Researcher: The target is crystal protein ET79 from Bacteroidota, or possibly one domain of it: MARSVKMTVNNNTGKVLKLRPQEPVHGKFTSGPPATIEASGSWTCTTRTGGSYGPEGTVTYETDGGNTTVEFYYNHPVGSGASSYRVSANPSDSMGYEIKGSFKGHDQNITFELYPIS

The starting nanobody, numbered sequentially along its chain, is: QVQLVESGGGLVQAGGSLRLSCAASGRAFFNYVMGWFRQAPGKERESVAAISGRRGTTHYADSVKGRFTISRDNSKNTVYLQMNSLKPEDTAVYYCAAQQQQLGLKIELYDYWGQGTQVTVSS

Backbone model:
């Protein structure tokens, strides 16, 4: 059974995010990460045809001239394994974030909300 | 690199109430999902409740819904568990835990743990 994850970043930081190009560890992008995210951007990763692994990977964006990064990790395994998602900012207190979604089902929609530090 | 310290445990009669606190140290508390877990003697550690960092969205184990309330105060880096209508089966060591992943009750999501505080509910 195929697995898919659509990931949406809602960027409320007031900063433009620029993509560091990456390929998934497992799966393939059917809609690739946008080169920049101003207000919102999304990508979708799915099981490769004939593949044994669900979507997994990291998408990293940078801002502040490369001095700040934010990394979005996703893992939606086939079988009974639990899906997991993580946001990692460097510096760790450079932005706020929250992960939203039901985290259930074969085709998941995950939202990463980003906020400024005030 | 978060340190967690629970307090507020003790002995209480069935039907009573108790409020647990968990003081967190470390940077960016507002980004952490916080949870309460418990472990009774001879049993596996089980989830009780979880709360998201910024929105305060909550999830509860079925066994405590309607009786327990998780809350947080990000200005004090503190998470609370208000336990009402306590039963002898609520007797356990209660643990505060933290994680930076999605909101959830699954124990494997949690990276940081406190030392625990004992809650004893007498009949």
């Amino acid at each position: 059974m195929a697995r898919s994850v659509k990931m949406t970043v809602n960027n409320n930081t007031g900063k433009v995010l620029k993509l560091r190009p990456q390929e998934p560890v497992h799966g393939k992008f059917t809609s690739g990460p946008p080169a920049t995210i101003e207000a919102s951007g999304s990508w979708t990763c799915t099981t490769r045809t004939g593949g044994s692994y669900g979507p997994e990977g990291t998408v990293t964006y940078e801002t502040d001239g490369g001095n700040t990064t934010v990394e979005f990790y996703y893992n939606h395994p086939v079988g009974s394994g639990a899906s997991s998602y993580r946001v990692s900012a460097n510096p760790s207190d450079s932005m706020g974030y929250e992960i939203k979604g039901s985290f259930k089902g074969h085709d998941q929609n995950i939202t990463f909300e980003l906020y400024p530090i005030s | 690199q978060v340190q967690l310290v629970e307090s507020g445990g003790g002995l209480v009669q069935a039907g009573g109430s108790l409020r647990l606190s968990c003081a967190a140290s470390g940077r960016a508390f507002f980004n952490y999902v916080m949870g309460w877990f418990r472990q009774a003697p001879g049993k596996e550690r089980e989830s009780v409740a979880a709360i998201s960092g910024r929105r305060g969205t909550t999830h509860y184990a079925d066994s405590v819904k309607g009786r327990f309330t998780i809350s947080r105060d990000n200005s004090k880096n503190t998470v609370y568990l208000q336990m009402n209508s306590l039963k002898p089966e609520d007797t356990a060591v209660y643990y505060c835990a933290a994680q930076q992943q999605q909101l959830g009750l699954k124990i494997e999501l949690y990276d940081y743990w406190g030392q625990g505080t004992q809650v004893t509910v007498s009949s």

Modeller: All the structures and binding effects here are computed predictions, not measurements.

Researcher: What happens with N31K and R54I together?

Modeller: Predicted binding is weaker. In the starting binder, Asn31 in CDR1 hydrogen-bonds to the backbone of the target's Met95 and Tyr97 and packs against Gly96 and Tyr97. Arg54 in CDR2 rests on the target's Gly96 and Tyr115. The mutant has no reliable pose, and either mutation could be responsible.

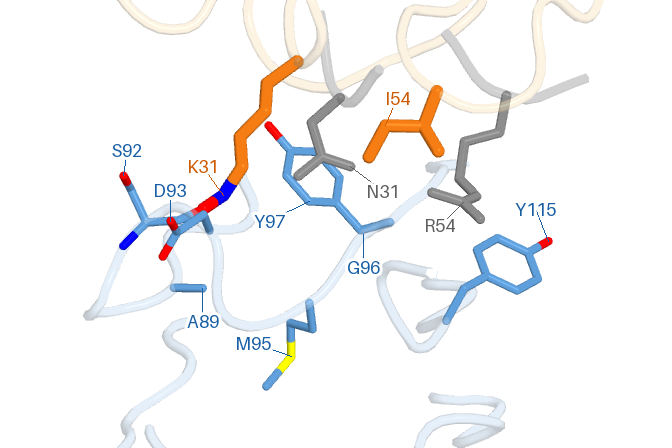
N31K and R54I near the target's Met95, Gly96, Tyr97 and Tyr115, with old side chains in gray, new ones in orange and target residues in blue. The close-ups each come from a single predicted structure, whose polar contacts are dashed; the description keeps to bonds found in a majority of the models.

Researcher: And N31Y alone?

Modeller: It underperforms the starting design in silico, and its placement is uncertain. Asparagine's short amide can both donate and accept hydrogen bonds, which suits exposed target backbone. A bulky ring probably cannot reproduce that geometry.

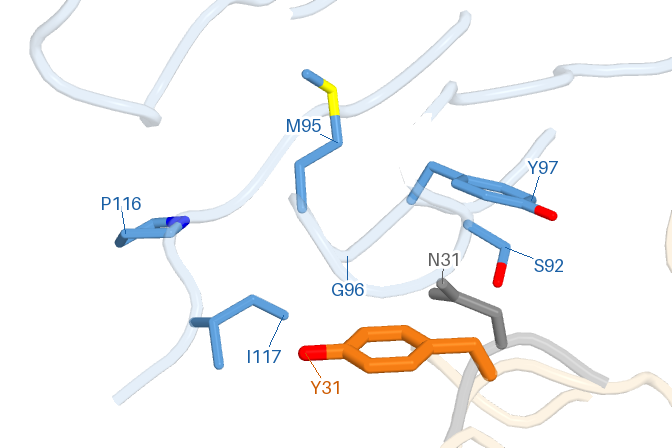
N31Y, laid onto the earlier pose, beside the target's Met95, Gly96 and Tyr97.

Researcher: What about Q101L in CDR3?

Modeller: That is expected to enhance affinity. The binder's Gln101 packs against the target's Arg86, while leucine touches both Arg86 and Ser84. A nonpolar side chain may sit better along the hydrocarbon part of that arginine. The neighbouring Gln100 loses its hydrogen bond to the target's Tyr97, but this mutant still becomes the current lead.

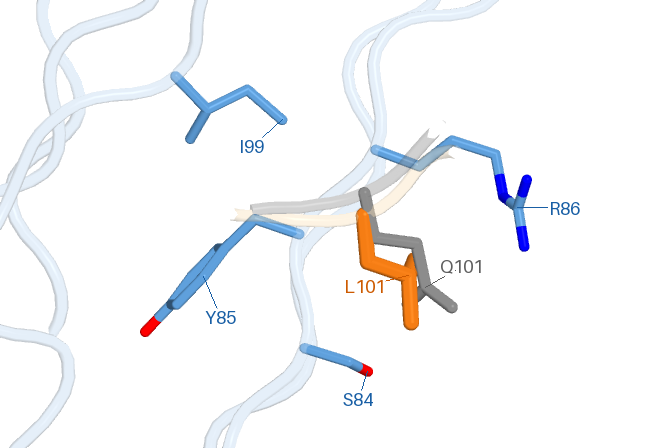
Q101L with the target's Ser84, Tyr85 and Arg86.

Researcher: Building on that, what do R27H and N31A do?

Modeller: The modelled interaction gets much weaker. In CDR1, Arg27 forms a salt bridge with the target's Asp93, which a shorter, mostly neutral histidine is unlikely to keep. Alanine lacks Asn31's hydrogen-bonding amide. No dependable pose emerges, and the two effects cannot be separated.

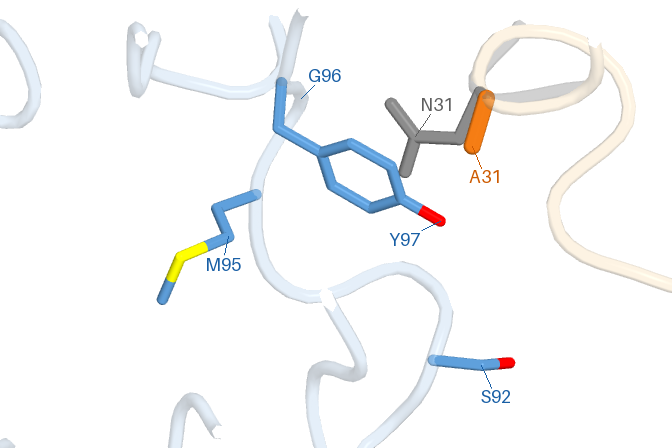
N31A, laid onto the earlier pose, near the target's Met95, Gly96 and Tyr97.

Researcher: How does F30L compare with the current lead?

Modeller: The predicted effect is strongly negative. The binder's Phe30, also in CDR1, lies against the target's Asp93, Gly96 and Ile117. Glycine leaves its backbone exposed, offering a surface that a flat ring can cover. Leucine is hydrophobic too, so shape or size probably matters, though the mutant's own contacts are uncertain.

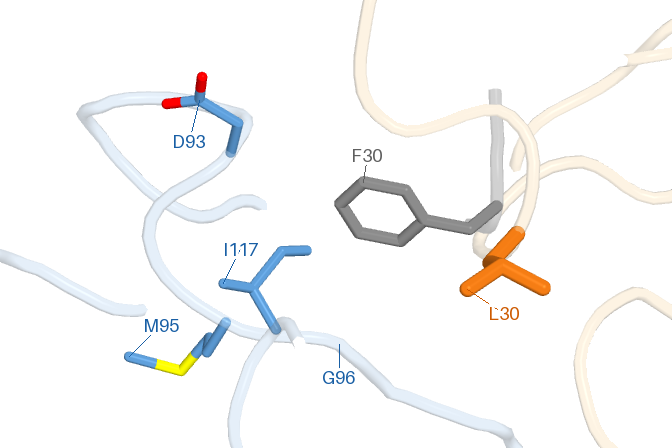
F30L among the target's Asp93, Gly96 and Ile117.

Researcher: What about pairing R27I with Q102M?

Modeller: That pair is expected to reduce affinity sharply. Isoleucine cannot make Arg27's salt bridge to the target's Asp93. In CDR3, Gln102 hydrogen-bonds to the backbone of the target's Ser83 and Tyr85 and packs against Ile99 and Phe103. Methionine might preserve the packing, but it has no amide. With two mutations and no trustworthy pose, neither can be singled out.

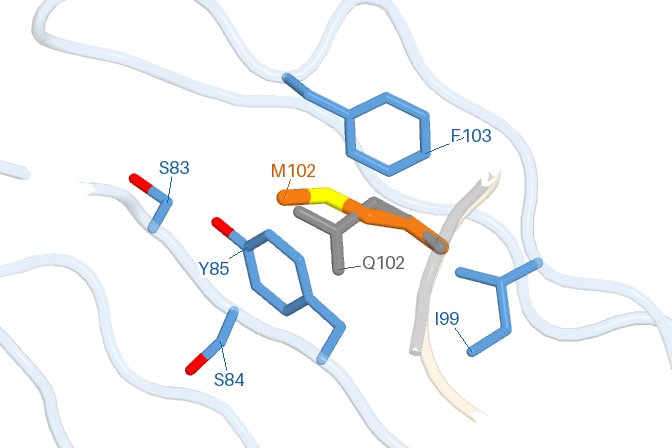
Q102M with the target's Ser83, Tyr85, Ile99 and Phe103.

Researcher: And A28K?

Modeller: Predicted binding is far weaker. Ala28 in CDR1 sits against the target's loop at Ser92 and Asp93. Lysine might seem a natural partner for that aspartate, but the mutant does not settle into a clear pose. There may be too little room for a long side chain.

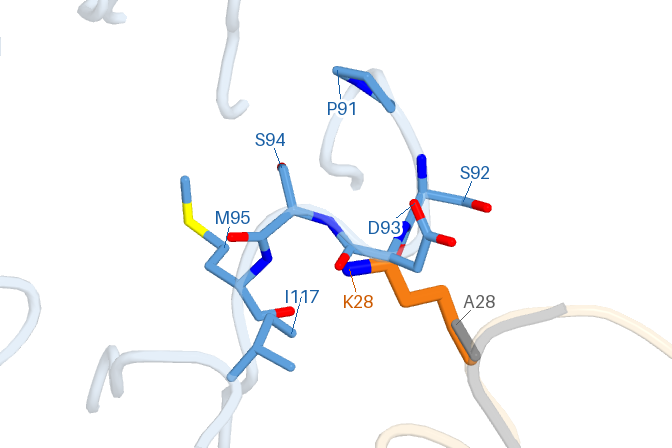
A28K, laid onto the earlier pose, beside the target's Ser92 and Asp93.

Researcher: What does T57I do in CDR2?

Modeller: Predicted binding is essentially unchanged. The binder's Thr57 only grazes the target's Glu98, and isoleucine does likewise, so this position seems peripheral. The current lead keeps threonine.

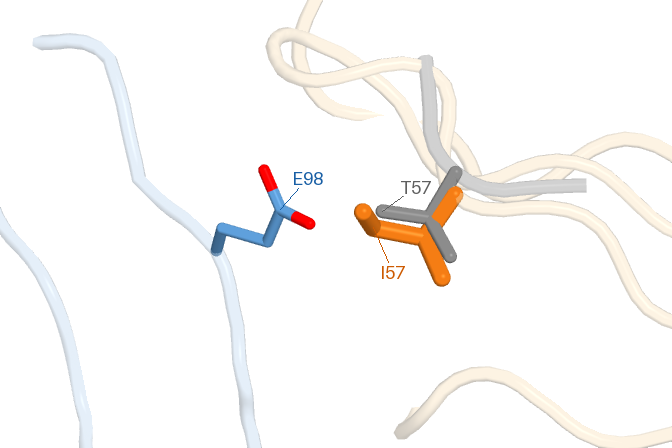
T57I near the target's Glu98.

Researcher: How does N31R fare?

Modeller: It underperforms badly in silico and cannot be placed with confidence. Arginine has plenty of hydrogen-bond donors, but they sit at the end of a long, charged side chain. It probably overshoots the target's Met95 and Tyr97 backbone, which Asn31 meets at close range.

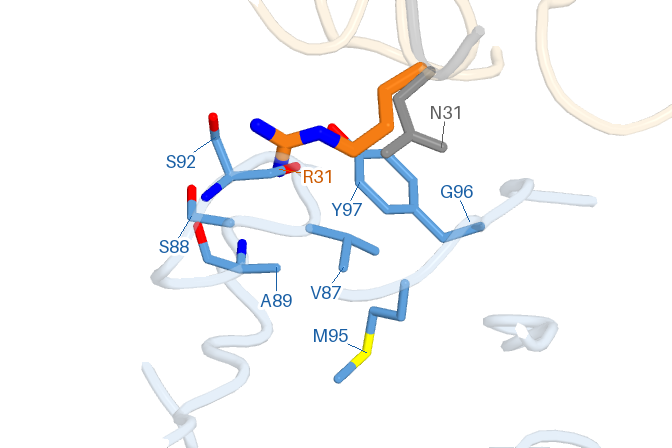
N31R, laid onto the earlier pose, near the target's Met95, Gly96 and Tyr97.

Researcher: And Q100G?

Modeller: The modelled interaction weakens greatly. In the current lead, the binder's Gln100 hydrogen-bonds to the target's Arg86. Glycine removes that side chain and may also make CDR3 more flexible. Either could contribute, as there is no reliable pose to distinguish them.

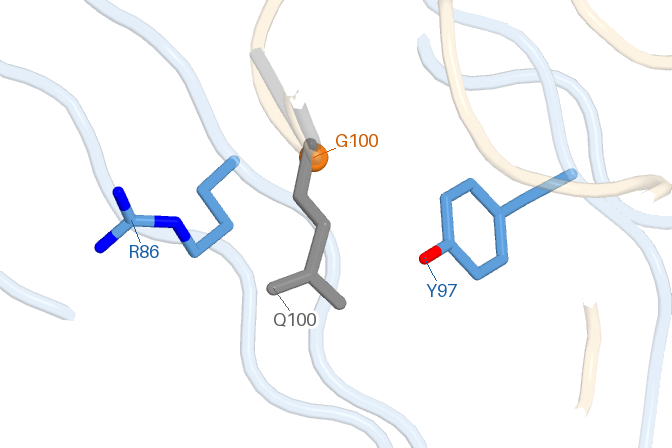
Q100G with the target's Arg86 and Tyr97.

Researcher: What if F30V and N31V come together?

Modeller: A large drop in affinity is expected, and the binding geometry is unresolved. One valine replaces the ring lying on the target's Gly96 and Ile117, and the other replaces the amide bonded to the Met95 and Tyr97 backbone. Both losses plausibly matter, in unknown proportions.

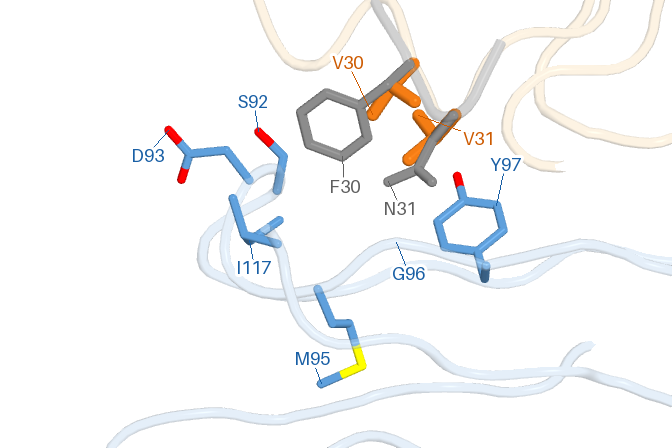
F30V and N31V, laid onto the earlier pose, near the target's Met95, Gly96, Tyr97 and Ile117.

Researcher: What about N31G?

Modeller: The predicted effect is heavily negative, with no convincing pose. Glycine cannot crowd the target, so excess bulk is not the only problem at this position. Asn31's hydrogen bonds and packing around the target's Gly96 appear to be valuable in themselves.

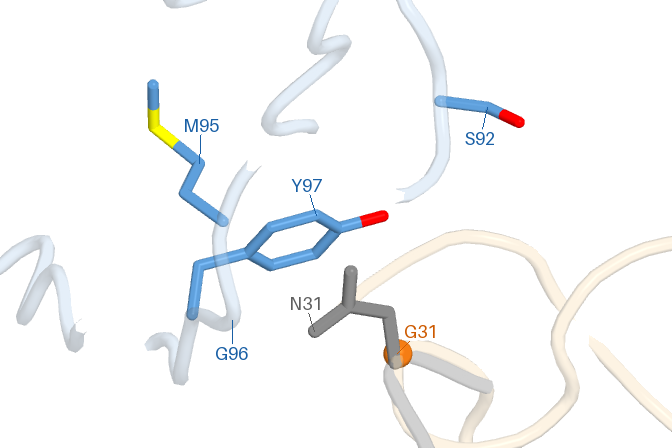
N31G, laid onto the earlier pose, beside the target's Met95, Gly96 and Tyr97.

Researcher: And R54F?

Modeller: Predicted binding is stronger. In the current lead, Arg54 packs on the target's Gly96 and Tyr115 and hydrogen-bonds to the Pro116 backbone. Phenylalanine gives up that bond but keeps both packing partners. An uncharged ring probably suits this surface of exposed backbone and aromatic side chain better. The current lead now carries Q101L and R54F.

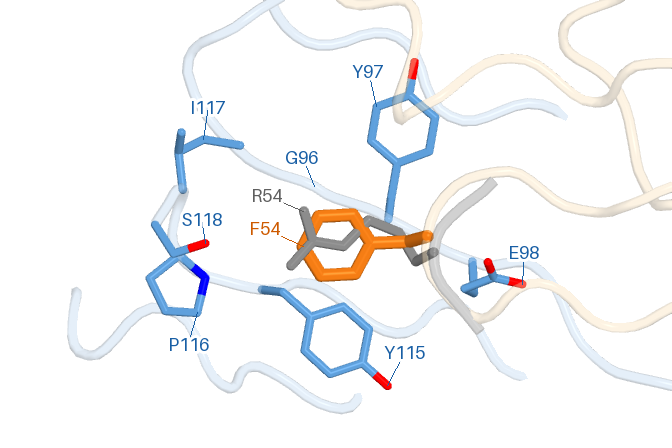
R54F with the target's Gly96, Tyr115 and Pro116.

Researcher: What does N31Y do on this background?

Modeller: It underperforms the current lead by a wide margin in silico. Asn31 still bonds to the target's Met95 and Tyr97 backbone in the lead, whereas the mutant has no well-defined pose. Having Phe54 nearby apparently does not compensate for losing the amide.

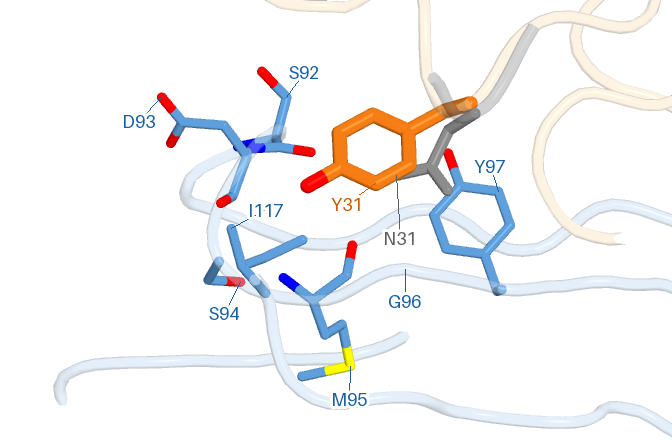
N31Y, laid onto the earlier pose, near the target's Met95, Gly96 and Tyr97.

Researcher: What about R55E with L101R?

Modeller: The modelled interaction gets stronger. In CDR2, Glu55 keeps Arg55's hydrogen bond to the target's Tyr115, as well as its packing and backbone hydrogen bond with Glu98. It gains a salt bridge to the target's Lys100, although it now sits near the like charge of Glu98.

In CDR3, Arg101 trades leucine's contacts with the target's Ser84 and Arg86 for packing on Tyr85, and brings its positive charge close to Arg86. The binder's Gln102 also loses a backbone-to-backbone hydrogen bond with Tyr85. The new salt bridge is a plausible source of the gain, but neither mutation appears alone. Both are carried forward.

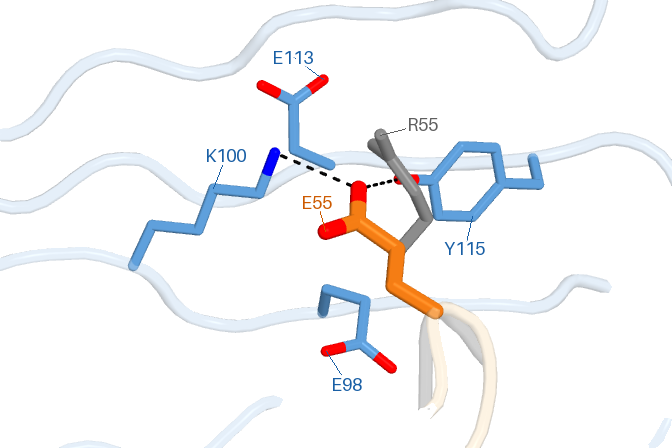
R55E with the target's Glu98, Lys100 and Tyr115.

Researcher: Which design is best overall?

Modeller: That double mutant, which differs from the start by R54F, R55E and Q101R. Its predicted binding is far stronger than the starting nanobody's, though confidence in the modelled interface is only moderate.

Its sequence is: QVQLVESGGGLVQAGGSLRLSCAASGRAFFNYVMGWFRQAPGKERESVAAISGFEGTTHYADSVKGRFTISRDNSKNTVYLQMNSLKPEDTAVYYCAAQQRQLGLKIELYDYWGQGTQVTVSS

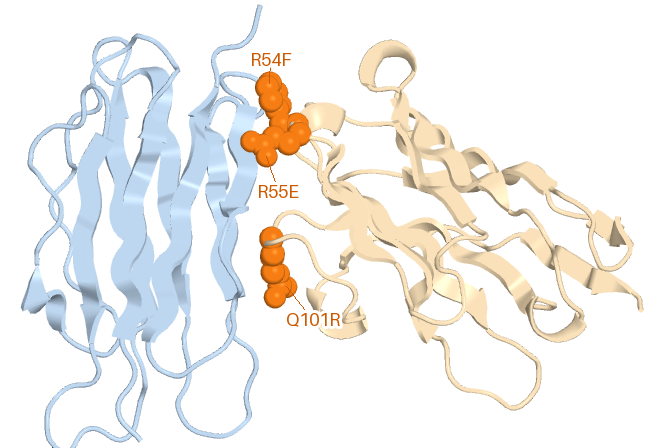
The final complex, with the target in pale blue, the binder in pale orange and side chains that differ from the start as orange spheres.

Researcher: So what does this target want from a binder?

Modeller: The predictions favor a close fit around the target's Gly96. In CDR1, that means a small Ala28 against Ser92 and Asp93, an aromatic Phe30 over Gly96 and Ile117, and Asn31 bonding to the Met95 and Tyr97 backbone. In CDR2, they favor a ring at position 54 against Gly96 and Tyr115. Ser52 hydrogen-bonds to the target's Glu98, and Glu55 pairs with its Lys100.

In CDR3, they favor keeping Gln100 for the target's Arg86, and probably Gln102 for the Ser83 and Tyr85 backbone. Position 101 accepts leucine or, alongside Glu55, arginine. The evidence for Glu55, Arg101 and Gln102 comes from paired mutations, so it is less firm.

The changes to avoid are a long side chain at binder position 28, a smaller aliphatic one at 30, glycine at 100 and, most consistently, replacing Asn31.